The starting design is a nanobody that sits with its CDR2 along a helix of the target and its CDR3 against a neighbouring loop and hydrophobic patch. The target is a DUF3606 domain-containing protein from Mesorhizobium.

Target sequence: MADDSAEHVFRNPNRVSADEAYEVGYFAGVNGITEDQVRALIKLHGEDVVVLVIEARKLREPEQHPLPSVPL

Starting nanobody: QVQLQESGGGLVQAGGSLRLSCAASGSISSNDAMGWYRQAPGKEREFVATILRDVLTDYADSVKGRFTISRDNAKNTVYLQMNSLKPEDTAVYYCAVSRGWFRIMLGLVDYWGQGTQVTVSS

Co-folded model of the target and the binder:
Amino acid sequence: MADDSAEHVFRNPNRVSADEAYEVGYFAGVNGITEDQVRALIKLHGEDVVVLVIEARKLREPEQHPLPSVPL
Amino acid sequence: QVQLQESGGGLVQAGGSLRLSCAASGSISSNDAMGWYRQAPGKEREFVATILRDVLTDYADSVKGRFTISRDNAKNTVYLQMNSLKPEDTAVYYCAVSRGWFRIMLGLVDYWGQGTQVTVSS
């Protein structure tokens, strides 16, 4: 019965609901962005996870990566 | 129920290429993630690549730039193009299906293929 437990944690396996803090938090963690960024992406692009991951990747690796890195 | 049949494995010299295929049958759609895992003798099965729909891909660091996953949703078939093969790529390669993005990110596989042997000689 390999198909039952994770679906109960996530309401739809390919959507991220802005109203579900757990889904937003998980998506933010996996994609290396903030929860506020996730909510903004959902507002702009909808809840489809494929679109959201593509857009999250753009935020995480911008062309101008933060130049002021932590000084050694 | 989903059944998975891999093909395309074999023996190849280091630096060579192989293309694996996995045909899926049963209740499967473009909304299911398809991918590849591999297991070398004496090692645990490890993630290689995954694709959701024909666009969202992810790869293990050890294969990035050398392997390309692709998918024909009309045929429910996933492919793994393996270039610049190294002896350490030697393994049984397993096709995998996961019911959606959240499950694949948790490392949960819902259906496994029988595996196809890839052997890379030096």

Residues are numbered sequentially along each chain, with no antibody numbering scheme. Every structure and binding outcome here comes from computation rather than experiment.

In CDR2, L52, R53 and L56 gather around the target's V50, and R53 forms a salt bridge with the target's D48. In CDR3, W101 and F102 hydrogen bond to the backbone of the target's P13 and, with M105 and L106, cover the patch around the target's F10 and Y26. Each mutant is made from the running best and compared with it.

How does F102L alter the interaction between binder and target? The predicted interaction is diminished. F102 lies against the target's F10, P13, V16, E23 and Y26, whereas the leucine mutant cannot be placed with confidence. Leucine is hydrophobic too, but probably lacks the broad, flat face that suits these aromatic neighbours.

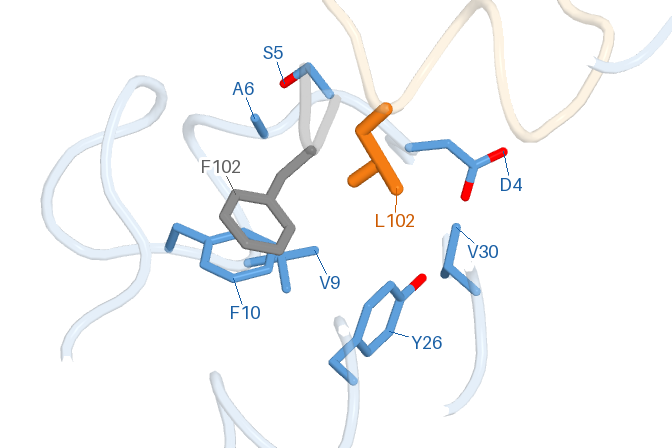
F102L near the target's V9, F10 and Y26, with the old side chain gray, the new one orange and target residues blue. Throughout, dashed lines are the polar contacts of just the one model drawn; some don't hold up in repeat predictions, and the text doesn't count them.

What's the binding verdict on G100I? Unfavorable: weaker predicted binding. This CDR3 glycine only grazes the target's P13 and N14, and with isoleucine the binding position becomes uncertain. A branched side chain may crowd the loop or restrict the backbone just ahead of W101.

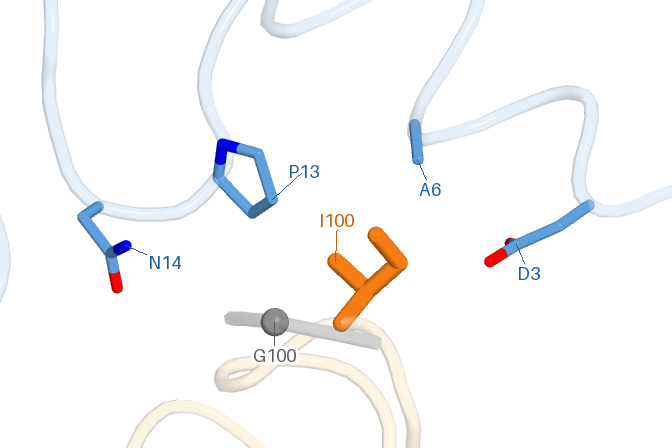
G100I near the target's P13 and N14.

If we make W101T, do we lose affinity? Yes, predicted affinity falls. The tryptophan spans the target's Y26, F27, V30, V49 and V53, and hydrogen bonds with P13 and N14. Threonine gives no reliable arrangement, presumably because it is too small to cover so much hydrophobic surface.

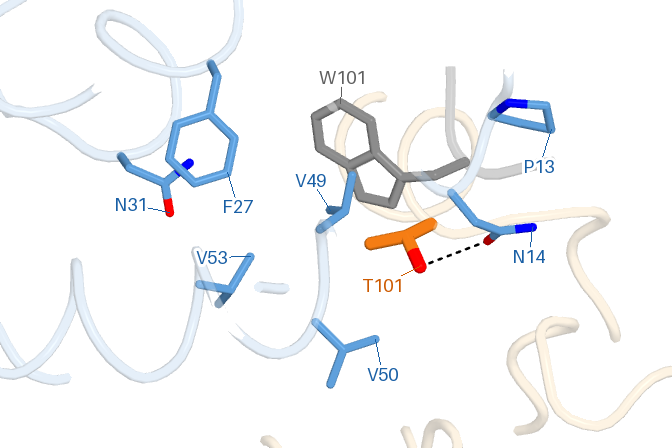
W101T among the target's P13, N14, F27 and V49.

Should I prioritize L52Y when choosing which binders to make? No, predicted binding falls. In CDR2, L52 rests on the target's V50, while the tyrosine mutant finds no convincing fit. The larger, rigid ring may not suit the space there.

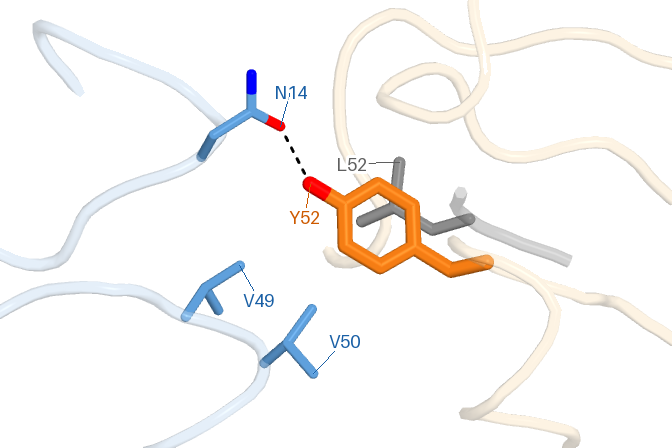
L52Y beside the target's N14, V49 and V50.

How does R103D alter the interaction? The predicted interaction is enhanced, and this mutant becomes the running best. The CDR3 arginine has no lasting contact, while the shorter aspartate settles against the target's P13. Nearby, F102 gains the target's F27 and V49, as W101 gives up Y26, F27 and V30. No new salt bridge appears, so the benefit may come from reseating the loop.

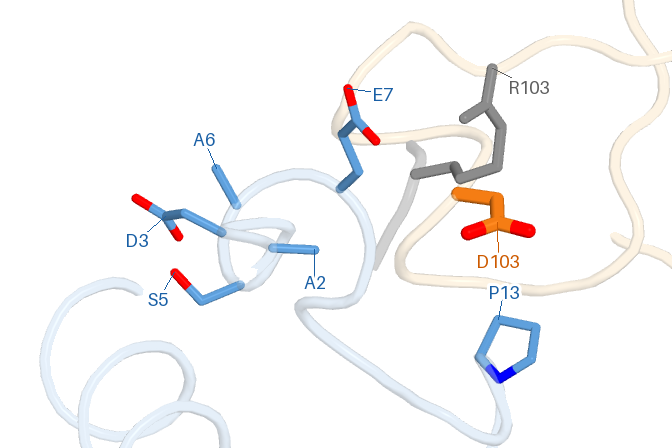
R103D near the target's D3, E7 and P13.

What's the verdict on F102D? Unfavorable: much weaker predicted binding. F102 now nestles among the target's F10, P13, V16, Y26, F27 and V49, and aspartate leaves no dependable model of the complex. Losing the ring and putting a charge in this oily pocket are both likely to be costly.

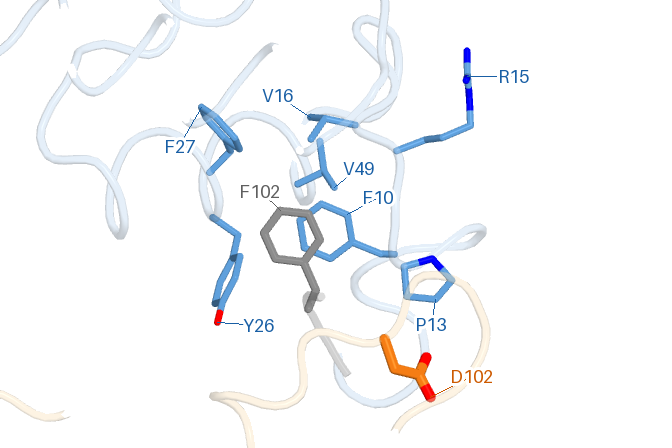
F102D laid onto the earlier pose, among the target's F10, V16, Y26 and F27.

If we make F102V, do we lose affinity? Yes, predicted affinity falls steeply. Valine keeps only the target's F10, losing the rest of the pocket and the backbone bond with P13. Hydrophobicity alone seems insufficient without reach.

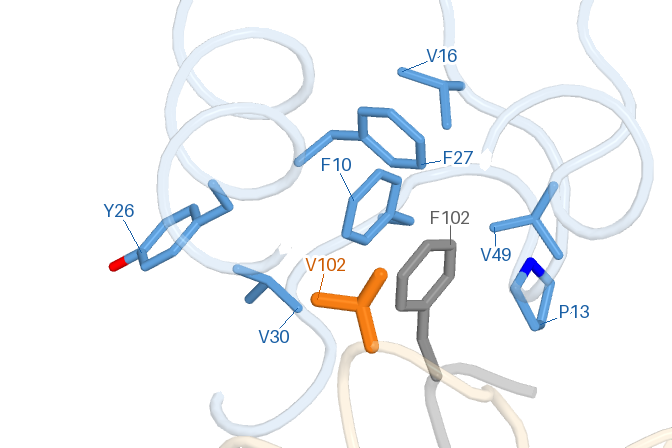
F102V among the target's F10, P13, Y26 and F27.

Should I prioritize V55P? No, predicted binding falls a long way. In CDR2, V55 merely brushes the target's V50 and I54, yet the proline mutant has no clear placement. Proline restricts the backbone and removes its amide hydrogen, which could distort the loop carrying R53 and L56.

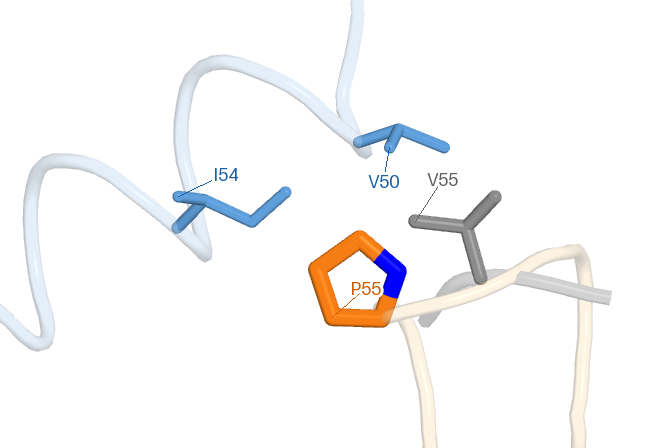
V55P laid onto the earlier pose, beside the target's V50 and I54.

How does R53K alter the interaction? The predicted interaction is diminished. Arginine pairs with the target's D48 and leans on V50, but lysine hardly reaches either. The binder's W101 also loses the target's V49, and L106 loses Y26. The charge is unchanged, which suggests that arginine's length and forked head matter.

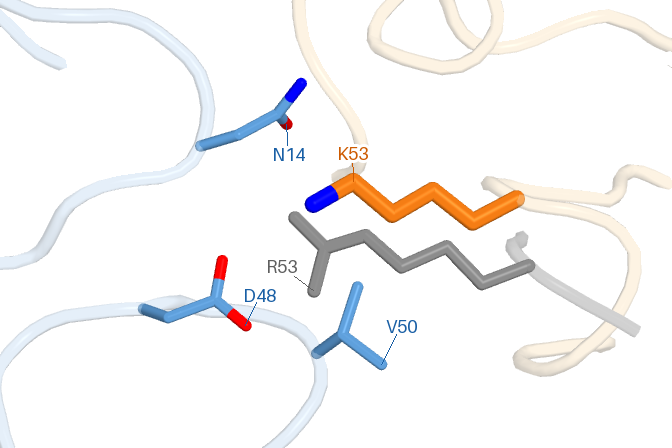
R53K near the target's N14, D48 and V50.

What's the verdict on L52V? Unfavorable: weaker predicted binding. Valine still meets the target's V50, the binder's D58 gains a salt bridge with the target's R57, and W101 picks up the target's V30 and V53. These contacts do not explain the decline, though with both tyrosine and valine faring worse, leucine may simply be the better size.

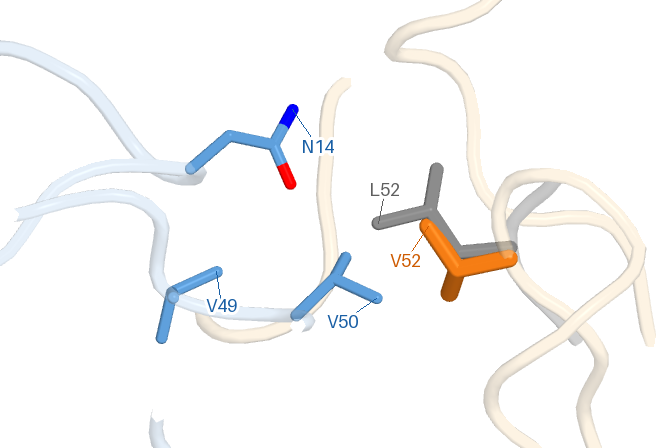
L52V beside the target's N14, V49 and V50.

If we make L56P, do we lose affinity? Yes, predicted affinity drops sharply. L56 lies across V50 and V53 on the target's helix, and with proline the complex is poorly defined. The edit probably both removes that hydrophobic cover and bends CDR2.

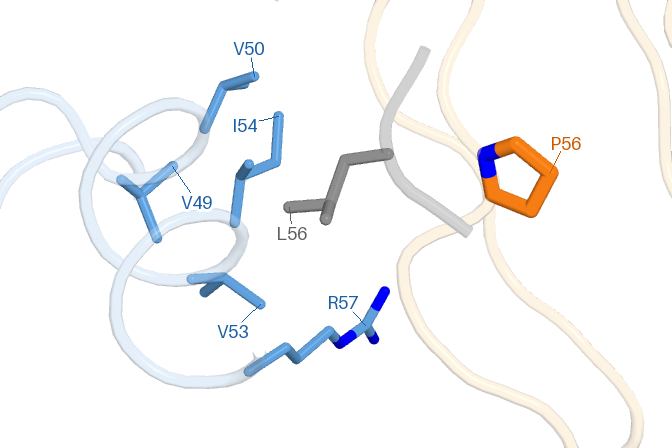
L56P laid onto the earlier pose, against the target's V50, V53 and R57.

Should I prioritize R53N? No, predicted binding falls heavily. Arginine's contacts with the target's D48 and V50 give way to an uncertain placement. Asparagine is short and neutral, so it cannot form the salt bridge, which may be why it fares worse than lysine.

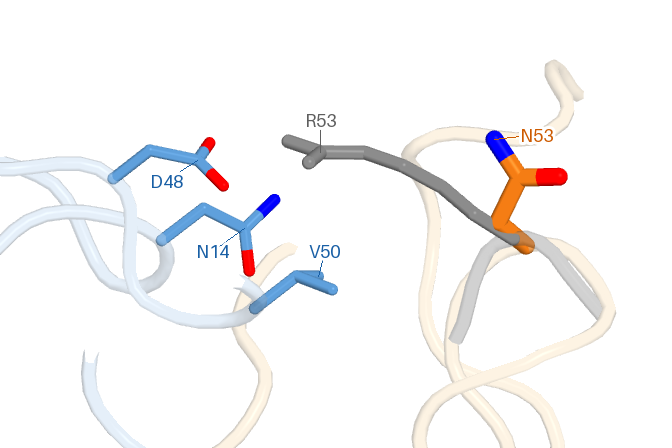
R53N laid onto the earlier pose, near the target's D48 and V50.

How does G100I alter the interaction now that D103 is present? The predicted interaction is greatly diminished. Glycine still skims the target's P13 and N14, and isoleucine again yields no trustworthy fit. The change at 103 does not appear to make room for it.

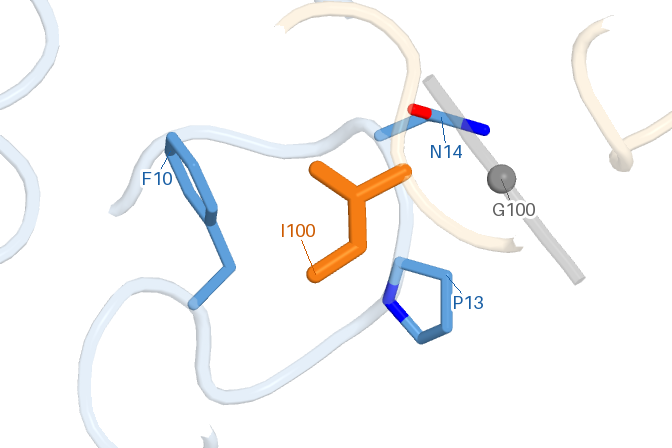
G100I near the target's F10, P13 and N14.

What's the verdict on D103P? Unfavorable: much weaker predicted binding. The aspartate rests on the target's P13, while the proline mutant cannot be positioned reliably. A constrained backbone right after F102 may keep that ring from seating.

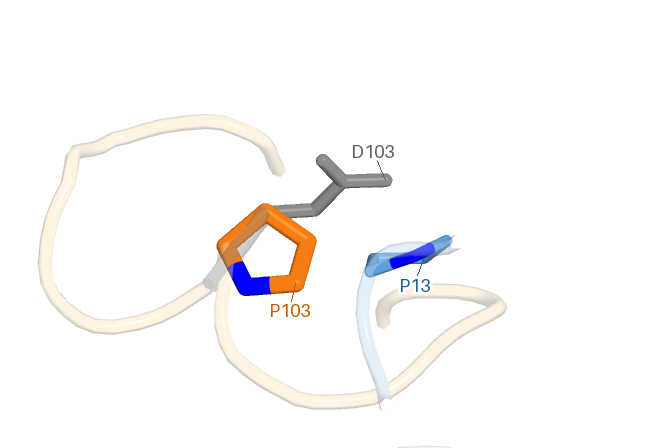
D103P laid onto the earlier pose, beside the target's P13.

If we make V55I, T57M and M105I together, do we lose affinity? No, we are predicted to gain it, and all three edits enter the running best. In CDR2, the longer I55 turns a glancing touch into packing against the target's V50, and M57 keeps threonine's backbone hydrogen bond to the target's R57. In CDR3, neither M105 nor I105 holds a steady contact. Better cover of V50 is a plausible cause, but no edit is tested alone, so none can take the credit.

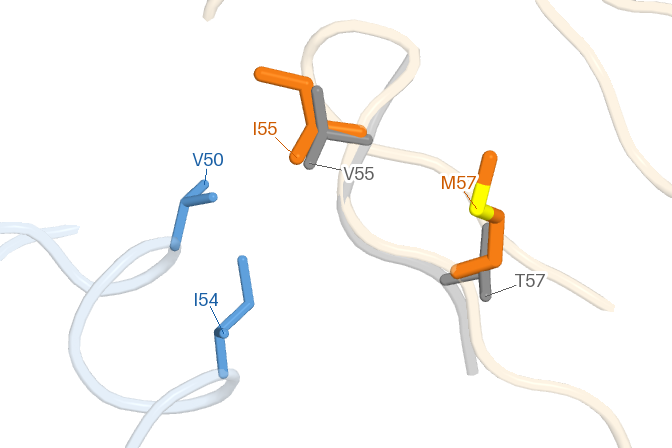
V55I and T57M, with the target's V50 and I54.

Should I prioritize D32N? Yes, predicted binding rises, making this the running best. Neither residue at this CDR1 position makes steady contact with the target. Elsewhere, the binder's L56 gains the target's V49, and W101 and F102 regain backbone bonds with P13. The binder's R99 loses a backbone hydrogen bond to N14, and F102 loses V9 and V30. Removing the charge may help indirectly, by changing how the loops settle.

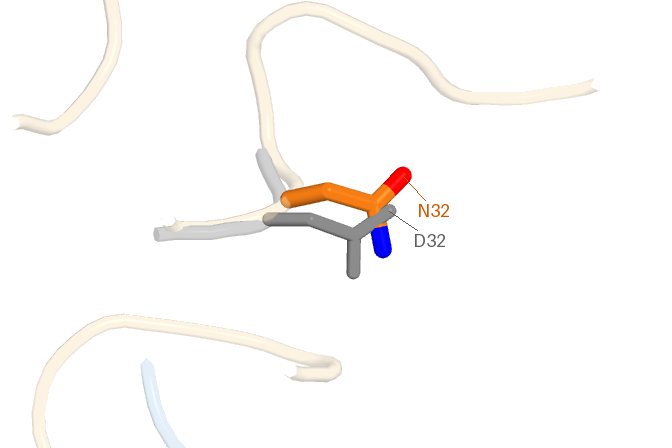
D32N, with no target residue close enough to be drawn.

How does F102Y alter the interaction? The predicted interaction is diminished. Tyrosine keeps the target's F10, Y26, F27 and V49, and adds V30 and a hydrogen bond to the target's N31, but leaves P13 and V16. The binder's W101 and D103 also lose their links to P13, and L56 loses V49, though L106 gains V9. The hydroxyl seems to draw CDR3 away from the target's loop, a poor trade for its new bond.

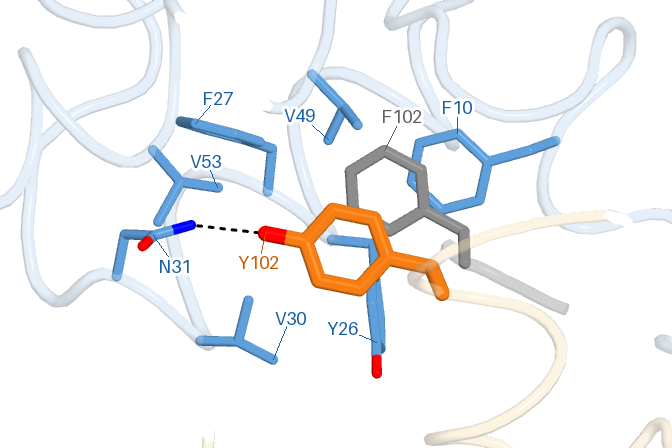
F102Y among the target's F10, Y26, F27 and N31.

What's the verdict on G100K? Unfavorable: much weaker predicted binding. Glycine's faint touch on the target's P13 and N14 is replaced by no settled arrangement. Since flexible lysine and branched isoleucine both do poorly, the position probably needs glycine's small size or backbone freedom.

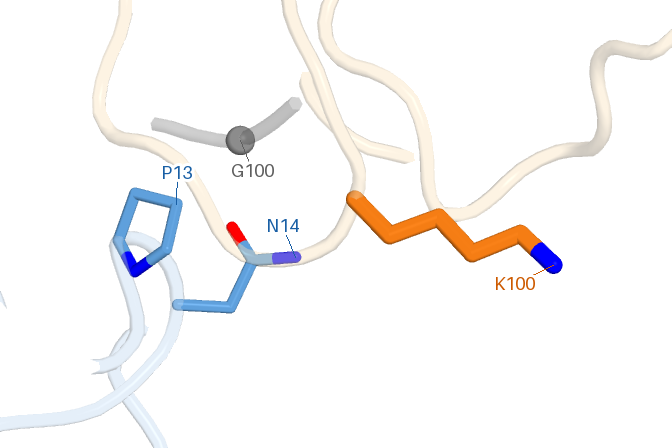
G100K laid onto the earlier pose, near the target's P13 and N14.

If we make L108I, do we lose affinity? No, predicted affinity is about the same, and the running best stays as it is. Either side chain at this CDR3 position rests on the target's V9, although the binder's L56 loses V49 in the mutant. This spot seems to accept either hydrophobic shape.

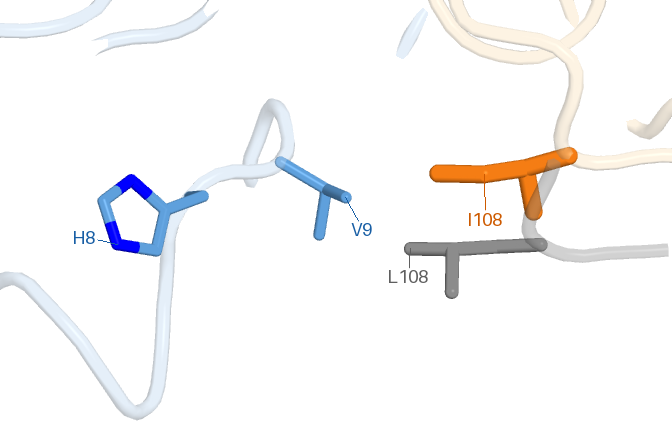
L108I beside the target's H8 and V9.

The best design overall carries D32N, V55I, T57M, R103D and M105I. It is predicted to bind far better than the start, with moderate confidence in the modelled interface.

Final nanobody: QVQLQESGGGLVQAGGSLRLSCAASGSISSNNAMGWYRQAPGKEREFVATILRDILMDYADSVKGRFTISRDNAKNTVYLQMNSLKPEDTAVYYCAVSRGWFDIILGLVDYWGQGTQVTVSS

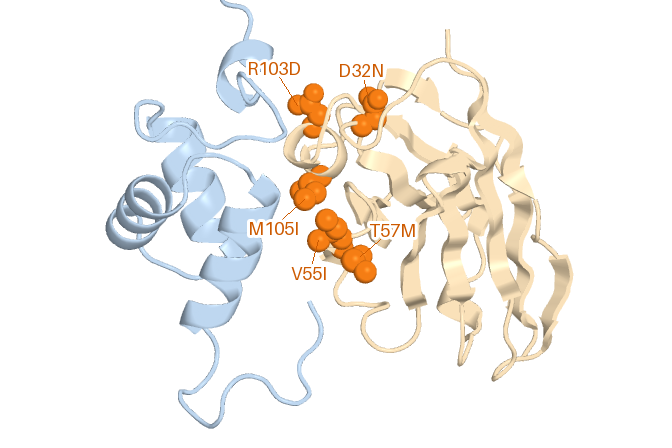
The final complex, with the target pale blue, the binder pale orange and side chains that differ from the start as orange spheres.

What does this target want from a binder? The predictions favor phenylalanine at 102, filling the pocket formed by the target's F10, P13, V16, Y26, F27 and V49. Beside it they favor tryptophan at 101, with both backbones bonded to the target's P13, flanked by glycine at 100 and aspartate at 103. The binder's L106 and a leucine or isoleucine at 108 extend the hydrophobic cover to the target's V9.

In CDR2, they favor arginine at 53 for the target's D48, leucine at 52, and leucine at 56 over the target's V49, V50 and V53. Neutral asparagine is preferred to aspartate at 32, while I55, M57 and I105 are supported only as a set. They disfavor proline at 55, 56 or 103, bulk at 100, shorter side chains at 53, and smaller or more polar replacements for the rings at 101 and 102.